The surface this binder covered, on a DUF3422 family protein from an unclassified Bradyrhizobium, consisted of the exposed edge of a beta sheet and an adjoining, largely hydrophobic patch of sheet and helix bordered by arginines. All structures were computed, and each change in binding reflects how a predictive model rated that variant's interface, with nothing measured.

Target sequence: MTAAFDLSAFTPHALRDSVLNEVHARPFTPLTQPVLVIRFAFMARGDSAAADRASLAAFCAQHGAPPPEPGVKHHQVDLGQVRLRFEQHSEFATLTWIWTPPAGAGPRRFGTIAPELQALIAALPQAGELLVAVKLEVENAADPVARAEEIFNKTSLAIVTIKGSAGAVASDFRLDEDGFTRILVCADGPTQERLGALVQRALELETYRTLALLGLPAALELAPPLDAVD

Starting minibinder, 75 residues: SDDDEDRQVVVVLKDELAENIYEIAEEAAEDDEYPPIHVEVELPEDDDDEEEALLLGLQLAWLIQYYRALRRARR

Backbone model:
């Protein structure tokens, strides 16, 4: 083994350390399937962080739930069929709504937000700047590729499969008609804890993908074009 | 049908290549036609951590999209 390469001459991508080192938070909540997970990420502007914390406390009081303690980095509200998680990160805060379809419910179009979930989301207003809006659904599908092709435009589809398994993750990384990006997760083997960890990290990757894309115009201003004329 | 119309980028990931995802993504993003992406992850026989494999594949898929955006913007 030769001497280690020195990277100090290069400027790391702003998110490199966060993605590679993983944010050390408590394990995400255990998840059953099927499940719909709605994540919003907000960036602070002005005094919005304090206002949004006050809105969360008021929401908790309205539903007879304990409010978050001052300065807490994460908080969960259990409303039965719906759970809400608040998580504070250094650059943004997230609200994650977890909705479990009623037992025996008929088929539901992918990404449809039930009216009572819509009402709960509307009851928790946010003054922060919206960075990310994600719809993620966990399904048990025998043919995940076929399922993803039903949901997403085939020409813009990105799908991850595991050789010899029904596990898959799919997205087209595009905004749907409601302004959300959409993620399909097909998982038929994990414990509830492992499914929760998978979903949390998939949502984190989408958030960091969005942050990286927001930084792209500034990064391009600092470097000459590689293909300026063709 | 025409093979060019049904093209997709197929990337097979094996665990020993995980450290090179940036290079793999940059090479996969060189196709100016921007075909659909399929990342197939092949786990070693003694490794059953499918969740980590899915996350690695998802990271690769978004890196491909990111490099496509970078190439498009640099023109």
């Amino acid at each position: 083994m030769t001497a280690a390469f020195d990277l100090s001459a290069f400027t790391p991508h702003a998110l490199r350390d966060s993605v590679l080192n993983e944010v050390h938070a408590r394990p995400f909540t255990p998840l059953t399937q099927p499940v719909l997970v709605i994540r919003f990420a907000f960036m602070a502007r002005g005094d919005s962080a304090a206002a949004d914390r006050a809105s969360l406390a008021a929401f908790c009081a309205q539903h007879g739930a304990p409010p978050p303690e001052p300065g807490v980095k994460h908080h969960q509200v259990d409303l039965g069929q719906v759970r809400l998680r608040f998580e504070q990160h250094s650059e943004f805060a997230t609200l994650t709504w977890i909705w479990t379809p009623p037992a025996g419910a008929g088929p539901r179009r992918f990404g449809t937000i039930a009216p009572e979930l819509q009402a709960l989301i509307a009851a928790l207003p946010q003054a922060g700047e919206l960075l990310v809006a994600v719809k993620l659904e966990v399904e048990n599908a025998a043919d995940p590729v076929a399922r993803a092709e039903e949901i997403f435009n085939k020409t813009s589809l990105a799908i991850v499969t595991i050789k010899g398994s029904a596990g898959a993750v799919a997205s087209d990384f595009r905004l749907d008609e409601d302004g959300f990006t959409r993620i399909l997760v097909c998982a038929d083997g994990p414990t509830q804890e492992r499914l929760g960890a998978l979903v949390q990290r998939a949502l984190e990757l989408e958030t960091y993908r969005t942050l990286a894309l927001l930084g792209l115009p500034a990064a391009l201003e600092l470097a000459p074009p590689l293909d300026a004329v063709d | 049908s025409d093979d060019d119309e049904d093209r997709q980028v197929v990337v097979v990931l094996k665990d020993e290549l995980a450290e090179n995802i940036y290079e793999i993504a940059e090479e996969a993003a060189e196709d100016d036609e921007y075909p659909p992406i399929h990342v197939e992850v092949e786990l070693p026989e003694d490794d059953d951590d499918e969740e980590e494999a899915l996350l690695l594949g998802l990271q690769l898929a978004w890196l491909i999209q990111y490099y496509r955006a970078l190439r498009r913007a640099r023109r």

At the start, the binder's second strand paired with the target's edge from Leu157 to Lys163, while its second helix lay across the adjoining patch. Each design was made from the best one so far, called the reference, and compared with it.

V41W with E51Y was predicted to destabilize the complex. In the binder's pairing strand, Trp41 kept valine's backbone hydrogen bonds and added contact with target Ile162. In its second helix, Tyr51 reached target Pro190 but gave up glutamate's salt bridge to target Arg194. Losing that charge pair may have hurt, although two replacements and a shifted pose left the cause uncertain.

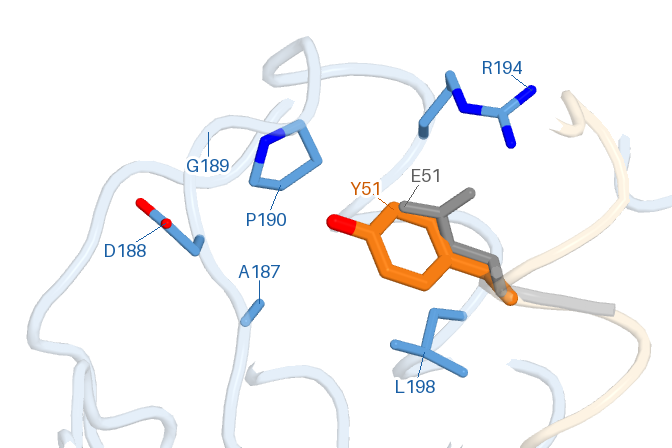
E51Y, with the old side chain gray, the new one orange, and target residues including Pro190, Arg194 and Leu198 blue. The close-ups each come from a single predicted structure, whose polar contacts are dashed; the discussion ignores those that don't recur across predictions.

L54Y left predicted affinity about where it was. Binder Leu54, in the second helix, had nestled among target Ile162, Gly167, Ala168, Val169 and Leu198. Tyrosine kept those neighbors, touched target Thr161 and hydrogen bonded to the Gly167 backbone. The site apparently had room for a ring, but the starting design remained the reference.

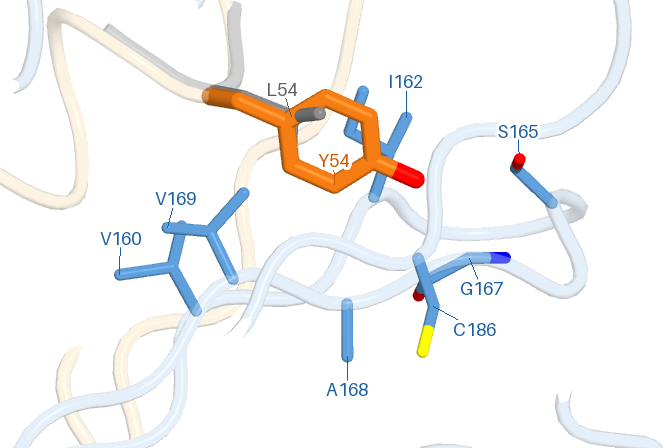
L54Y among target Val160, Ile162, Gly167, Ala168 and Val169.

Predicted binding was weaker with the loop replacements Y34I and L43K. Binder position 34 only grazed target Thr155 either way, and Lys43 still lay against target Ile162. However, binder Glu42 lost its salt bridge to target Lys163. A new positive charge nearby could have disturbed that pair, though neither replacement was tested alone.

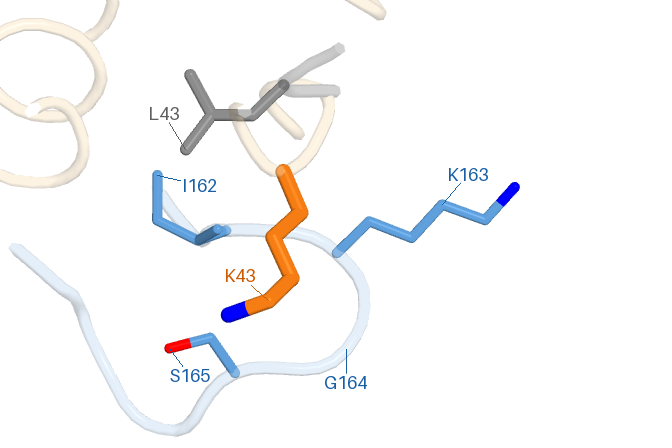
L43K beside target Ile162, Lys163, Gly164 and Ser165.

The design combining E51Y and G57A came out behind in the prediction. Binder Ala57, like the glycine, scarcely reached target Val160. Binder Tyr51 lay against target Arg194, Ala197 and Leu198 without the salt bridge, the binder shifted, and its Glu52 lost the pairing with target Arg201. Both designs carrying Tyr51 had fallen behind, suggesting that an acid suited this position.

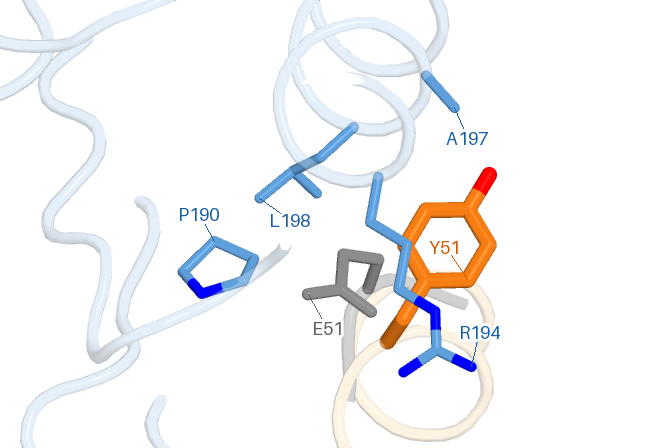
E51Y with target Pro190, Arg194, Ala197 and Leu198.

E52D and L70D, both in the second helix, made little difference to the prediction. Binder Asp52 still paired with target Arg201, so a shorter acid seemed sufficient. Binder Leu70 had only brushed target Leu216 and Leu220, perhaps leaving aspartate little packing to spoil. Neither was kept.

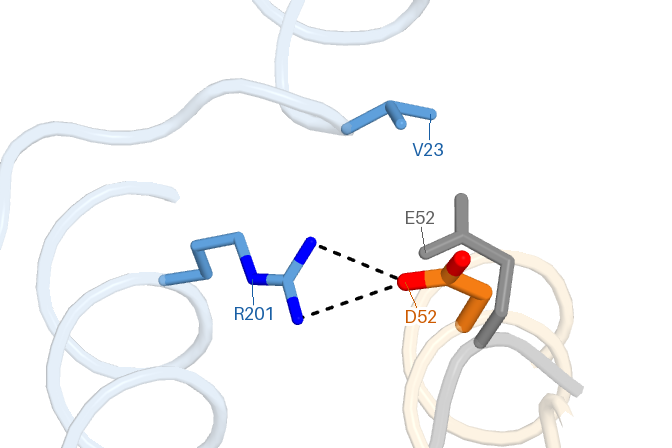
E52D near target Val23 and Arg201.

With Q8I, predicted affinity rose, and this design became the reference. Position 8, in the binder's first strand, had no consistent contact with the target as either residue, so the contacts did not explain the gain. Beta-branched isoleucine generally favors strands and might have steadied the binder's own fold.

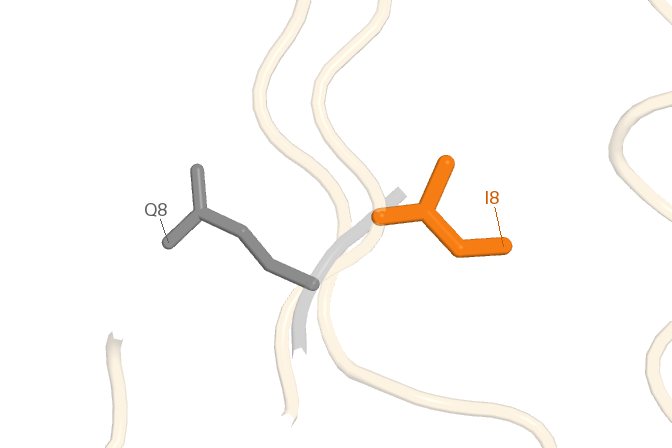
Q8I, with the old binder overlaid on the new pose and no target residue near enough to draw.

Q59L plus Q65L came out level with the new reference. In the binder's second helix, Leu59 met target Leu15 and Arg16, whereas glutamine had met Leu205. Binder Leu65 stayed against target Phe173. Making this face more hydrophobic rearranged contacts without a predicted benefit, and both glutamines stayed.

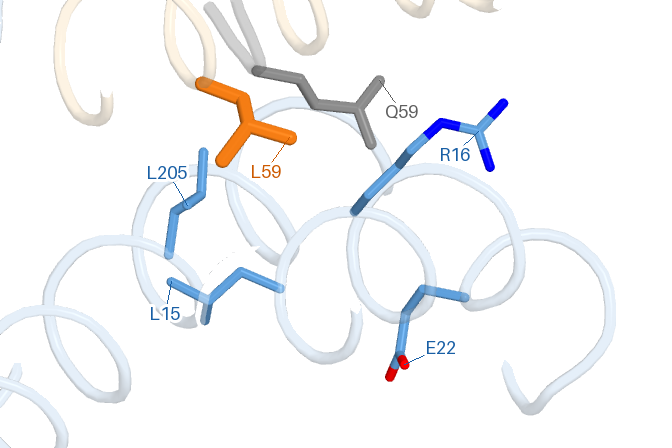
Q59L with target Leu15, Arg16, Glu22 and Leu205.

Y22W with A73R also left predicted binding essentially unchanged. Neither aromatic residue at position 22, in the binder's first helix, held a lasting contact, and binder Arg73 lost alanine's faint touch on target Leu220. Binder Leu70 and Arg74 came off that leucine too, hinting that this end of the second helix contributed little.

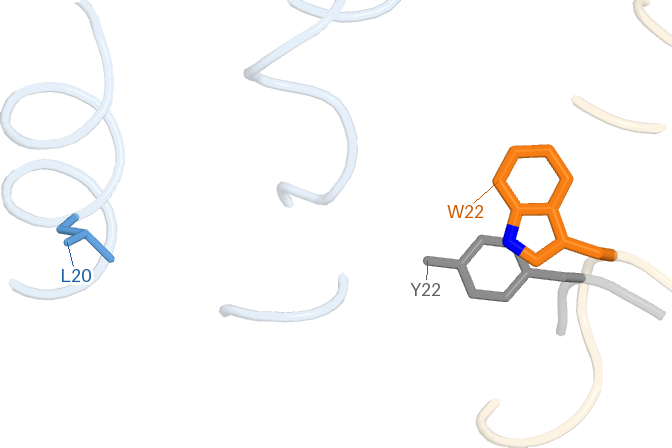
Y22W near target Leu20.

P36I together with L54Y was predicted to stabilize the complex, and both joined Q8I in the reference. At the start of the pairing strand, binder Pro36 had rested on target Thr155. Isoleucine instead packed against target Lys154 and Leu157, while binder Pro35 took over Thr155. Binder Tyr54 again added contact with target Thr161 and a hydrogen bond to the target's Gly167 backbone.

Proline lacks a backbone NH and fits strands poorly, so replacing it plausibly helped the strand settle. Still, L54Y had been neutral only in an earlier reference and P36I was never tried alone, so the gain may have needed both.

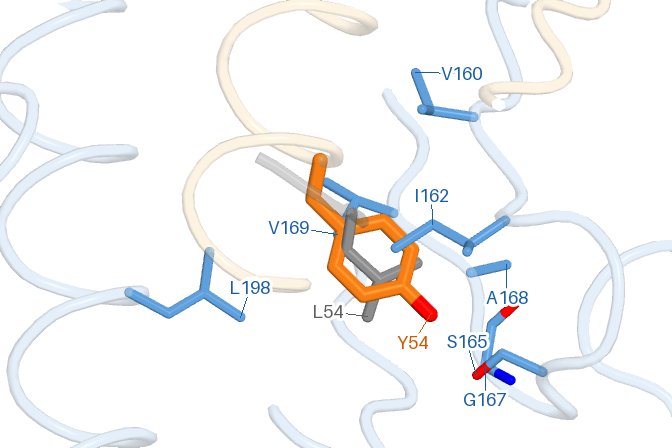
L54Y surrounded by target Val160, Ile162, Gly167, Val169 and Leu198.

Predicted affinity held steady with E40D and L70F. Binder Glu40 had simply leaned on target Lys163, whereas Asp40 formed a salt bridge with it and hydrogen bonded to its backbone and to target Thr161. Binder Glu42 lost its own bridge to that lysine, so one acid seemingly substituted for another. Binder Phe70 lost leucine's contact with target Leu220.

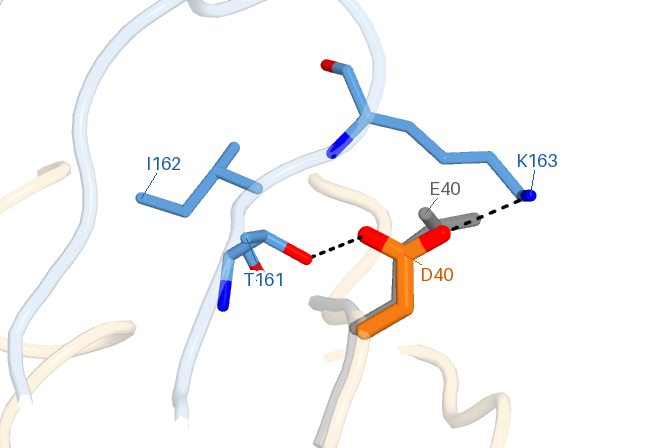
E40D beside target Thr161, Ile162 and Lys163.

The design with L43F and L70E came out neither ahead nor behind. In the loop after the pairing strand, binder Phe43 covered target Ile162 as leucine had, while binder Glu70 let go of target Leu220 and the pose moved. That peripheral contact again looked dispensable.

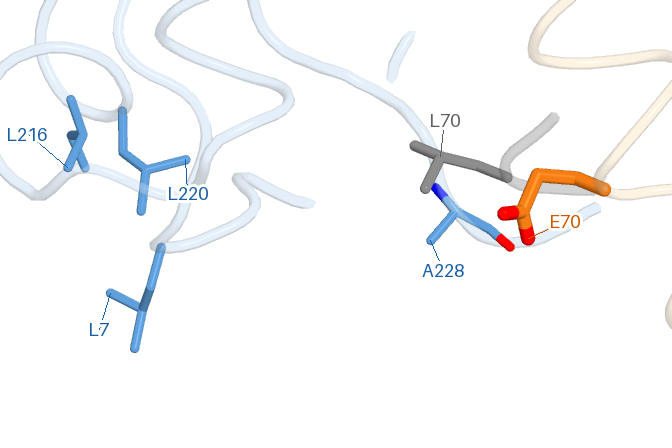
L70E with target Leu7, Leu216, Leu220 and Ala228.

P35K had no clear effect on predicted binding. The proline, in the binder's loop before the pairing strand, had packed against target Thr155, while lysine only skimmed Lys154 and Thr155. Close packing there was apparently not essential.

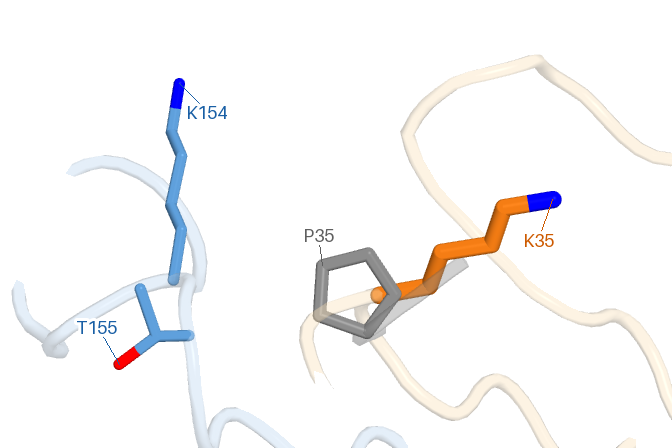
P35K near target Lys154 and Thr155.

D49W was neutral in the prediction as well. It removed a salt bridge between a binder loop and target Arg194, leaving tryptophan in glancing contact with target Arg194 and Arg201. Binder Glu51 also paired with Arg194, which may have made the loop's acid redundant.

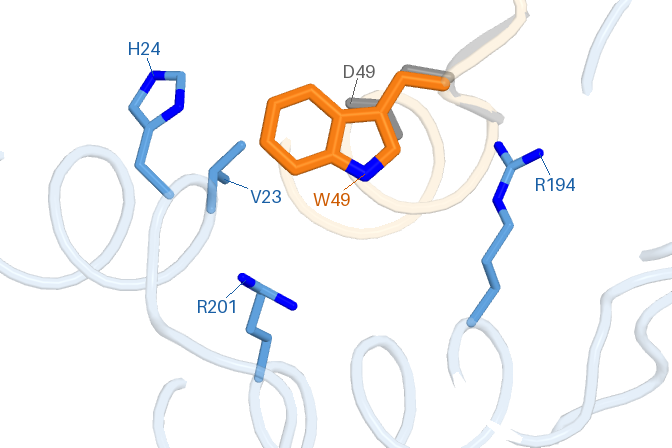
D49W with target Val23, His24, Arg194 and Arg201.

Predicted affinity fell with V39R and Q65M. Binder Arg39 preserved the backbone hydrogen bonds to target Ile159 and Thr161, but put a long, charged side chain in place of a good strand former. Binder Met65 stayed on target Phe173 but lost the hydrogen bond that glutamine made to the target's Ser156 backbone in this reference. Either could have been responsible, since leucine had been tolerated at position 65 in a reference lacking that bond.

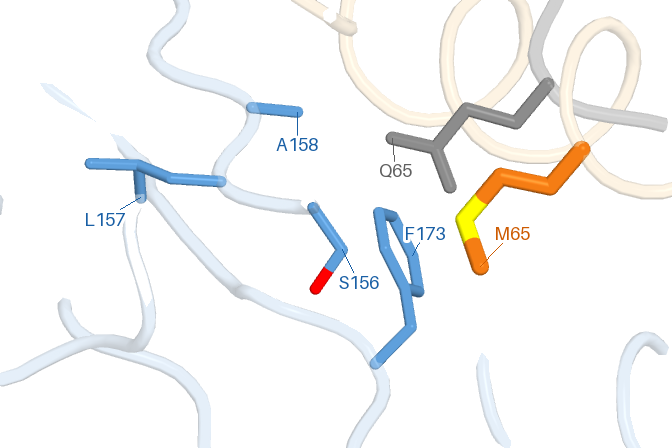
Q65M beside target Ser156, Leu157, Ala158 and Phe173.

A18L produced no appreciable change in predicted affinity. Ala18, in the binder's first helix, had been at the limit of contact with target Arg16, and the larger leucine found no regular partner.

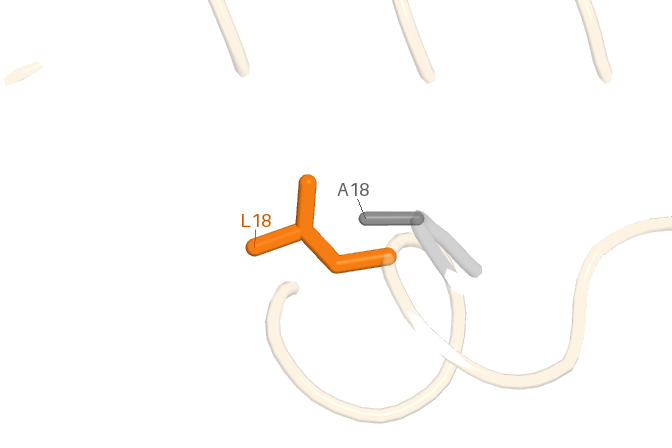
A18L, with no target residue close enough to be shown.

I36L with E50Q roughly matched the reference in the prediction. Binder Leu36 retained the contacts with target Lys154 and Leu157, and binder Gln50 stayed against target Ile162. Position 36 thus seemed to accept either aliphatic residue, and position 50 seemed not to need its charge.

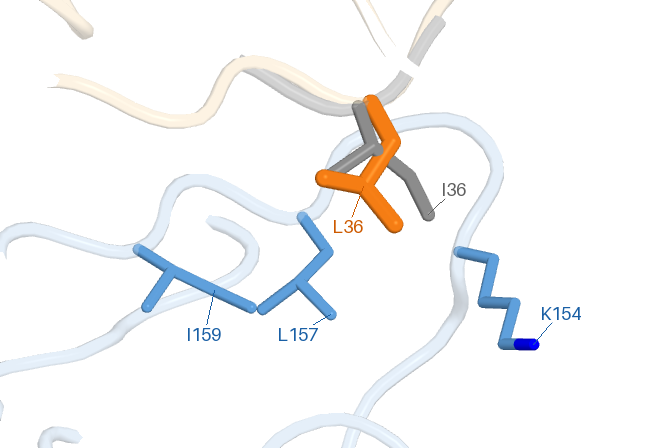
I36L with target Lys154, Leu157 and Ile159.

With L56Y, predicted binding was no stronger or weaker. Leu56, in the binder's second helix, had made no persistent contact, while tyrosine reached target Val19. That extra touch at the rim apparently counted for little, and the reference stood.

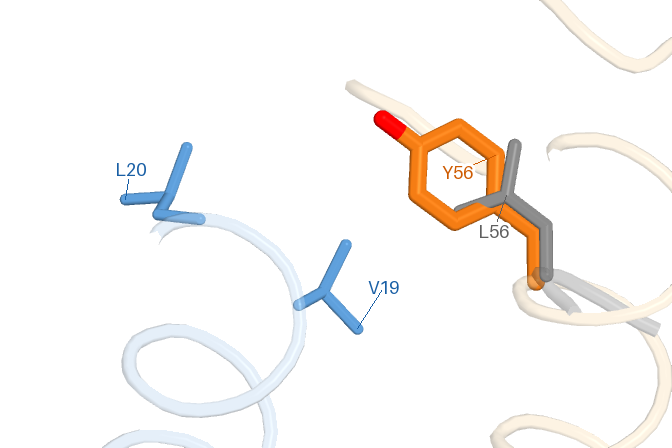
L56Y near target Val19 and Leu20.

The best design overall carried Q8I, P36I and L54Y. It came out far ahead of the start in the prediction, with a confidently modelled interface.

Final sequence: SDDDEDRIVVVVLKDELAENIYEIAEEAAEDDEYPIIHVEVELPEDDDDEEEAYLLGLQLAWLIQYYRALRRARR

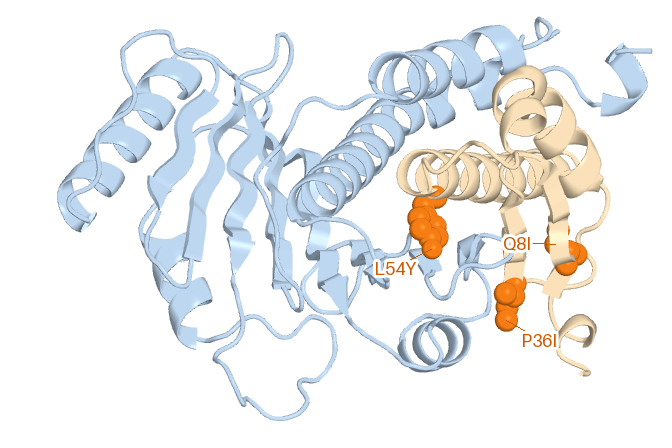
The final complex, with the target pale blue, the binder pale orange, and side chains that differ from the start as orange spheres.

For this target, the predictions favored a binder strand whose Ile37, Val39 and Val41 paired backbone to backbone with target Leu157, Ile159, Thr161 and Lys163. They favored isoleucine or leucine at binder position 36, combined with a Tyr54 that reached the target's Gly167 backbone, and isoleucine at binder position 8, away from the interface. Along the helix, the best design used hydrophobic Leu55, Leu58, Trp62 and Tyr66 to cover target Leu198, Leu205, Phe173 and Leu213. At the borders, binder Glu51 and Glu42 paired with target Arg194 and Lys163, and binder Gln65 hydrogen bonded to the target's Ser156 backbone.

The changes to avoid, each seen only alongside another replacement, were tyrosine at binder position 51, lysine at 43, and arginine at 39 with methionine at 65. Larger side chains at peripheral binder positions 18, 22, 56 and 70 brought no predicted gain.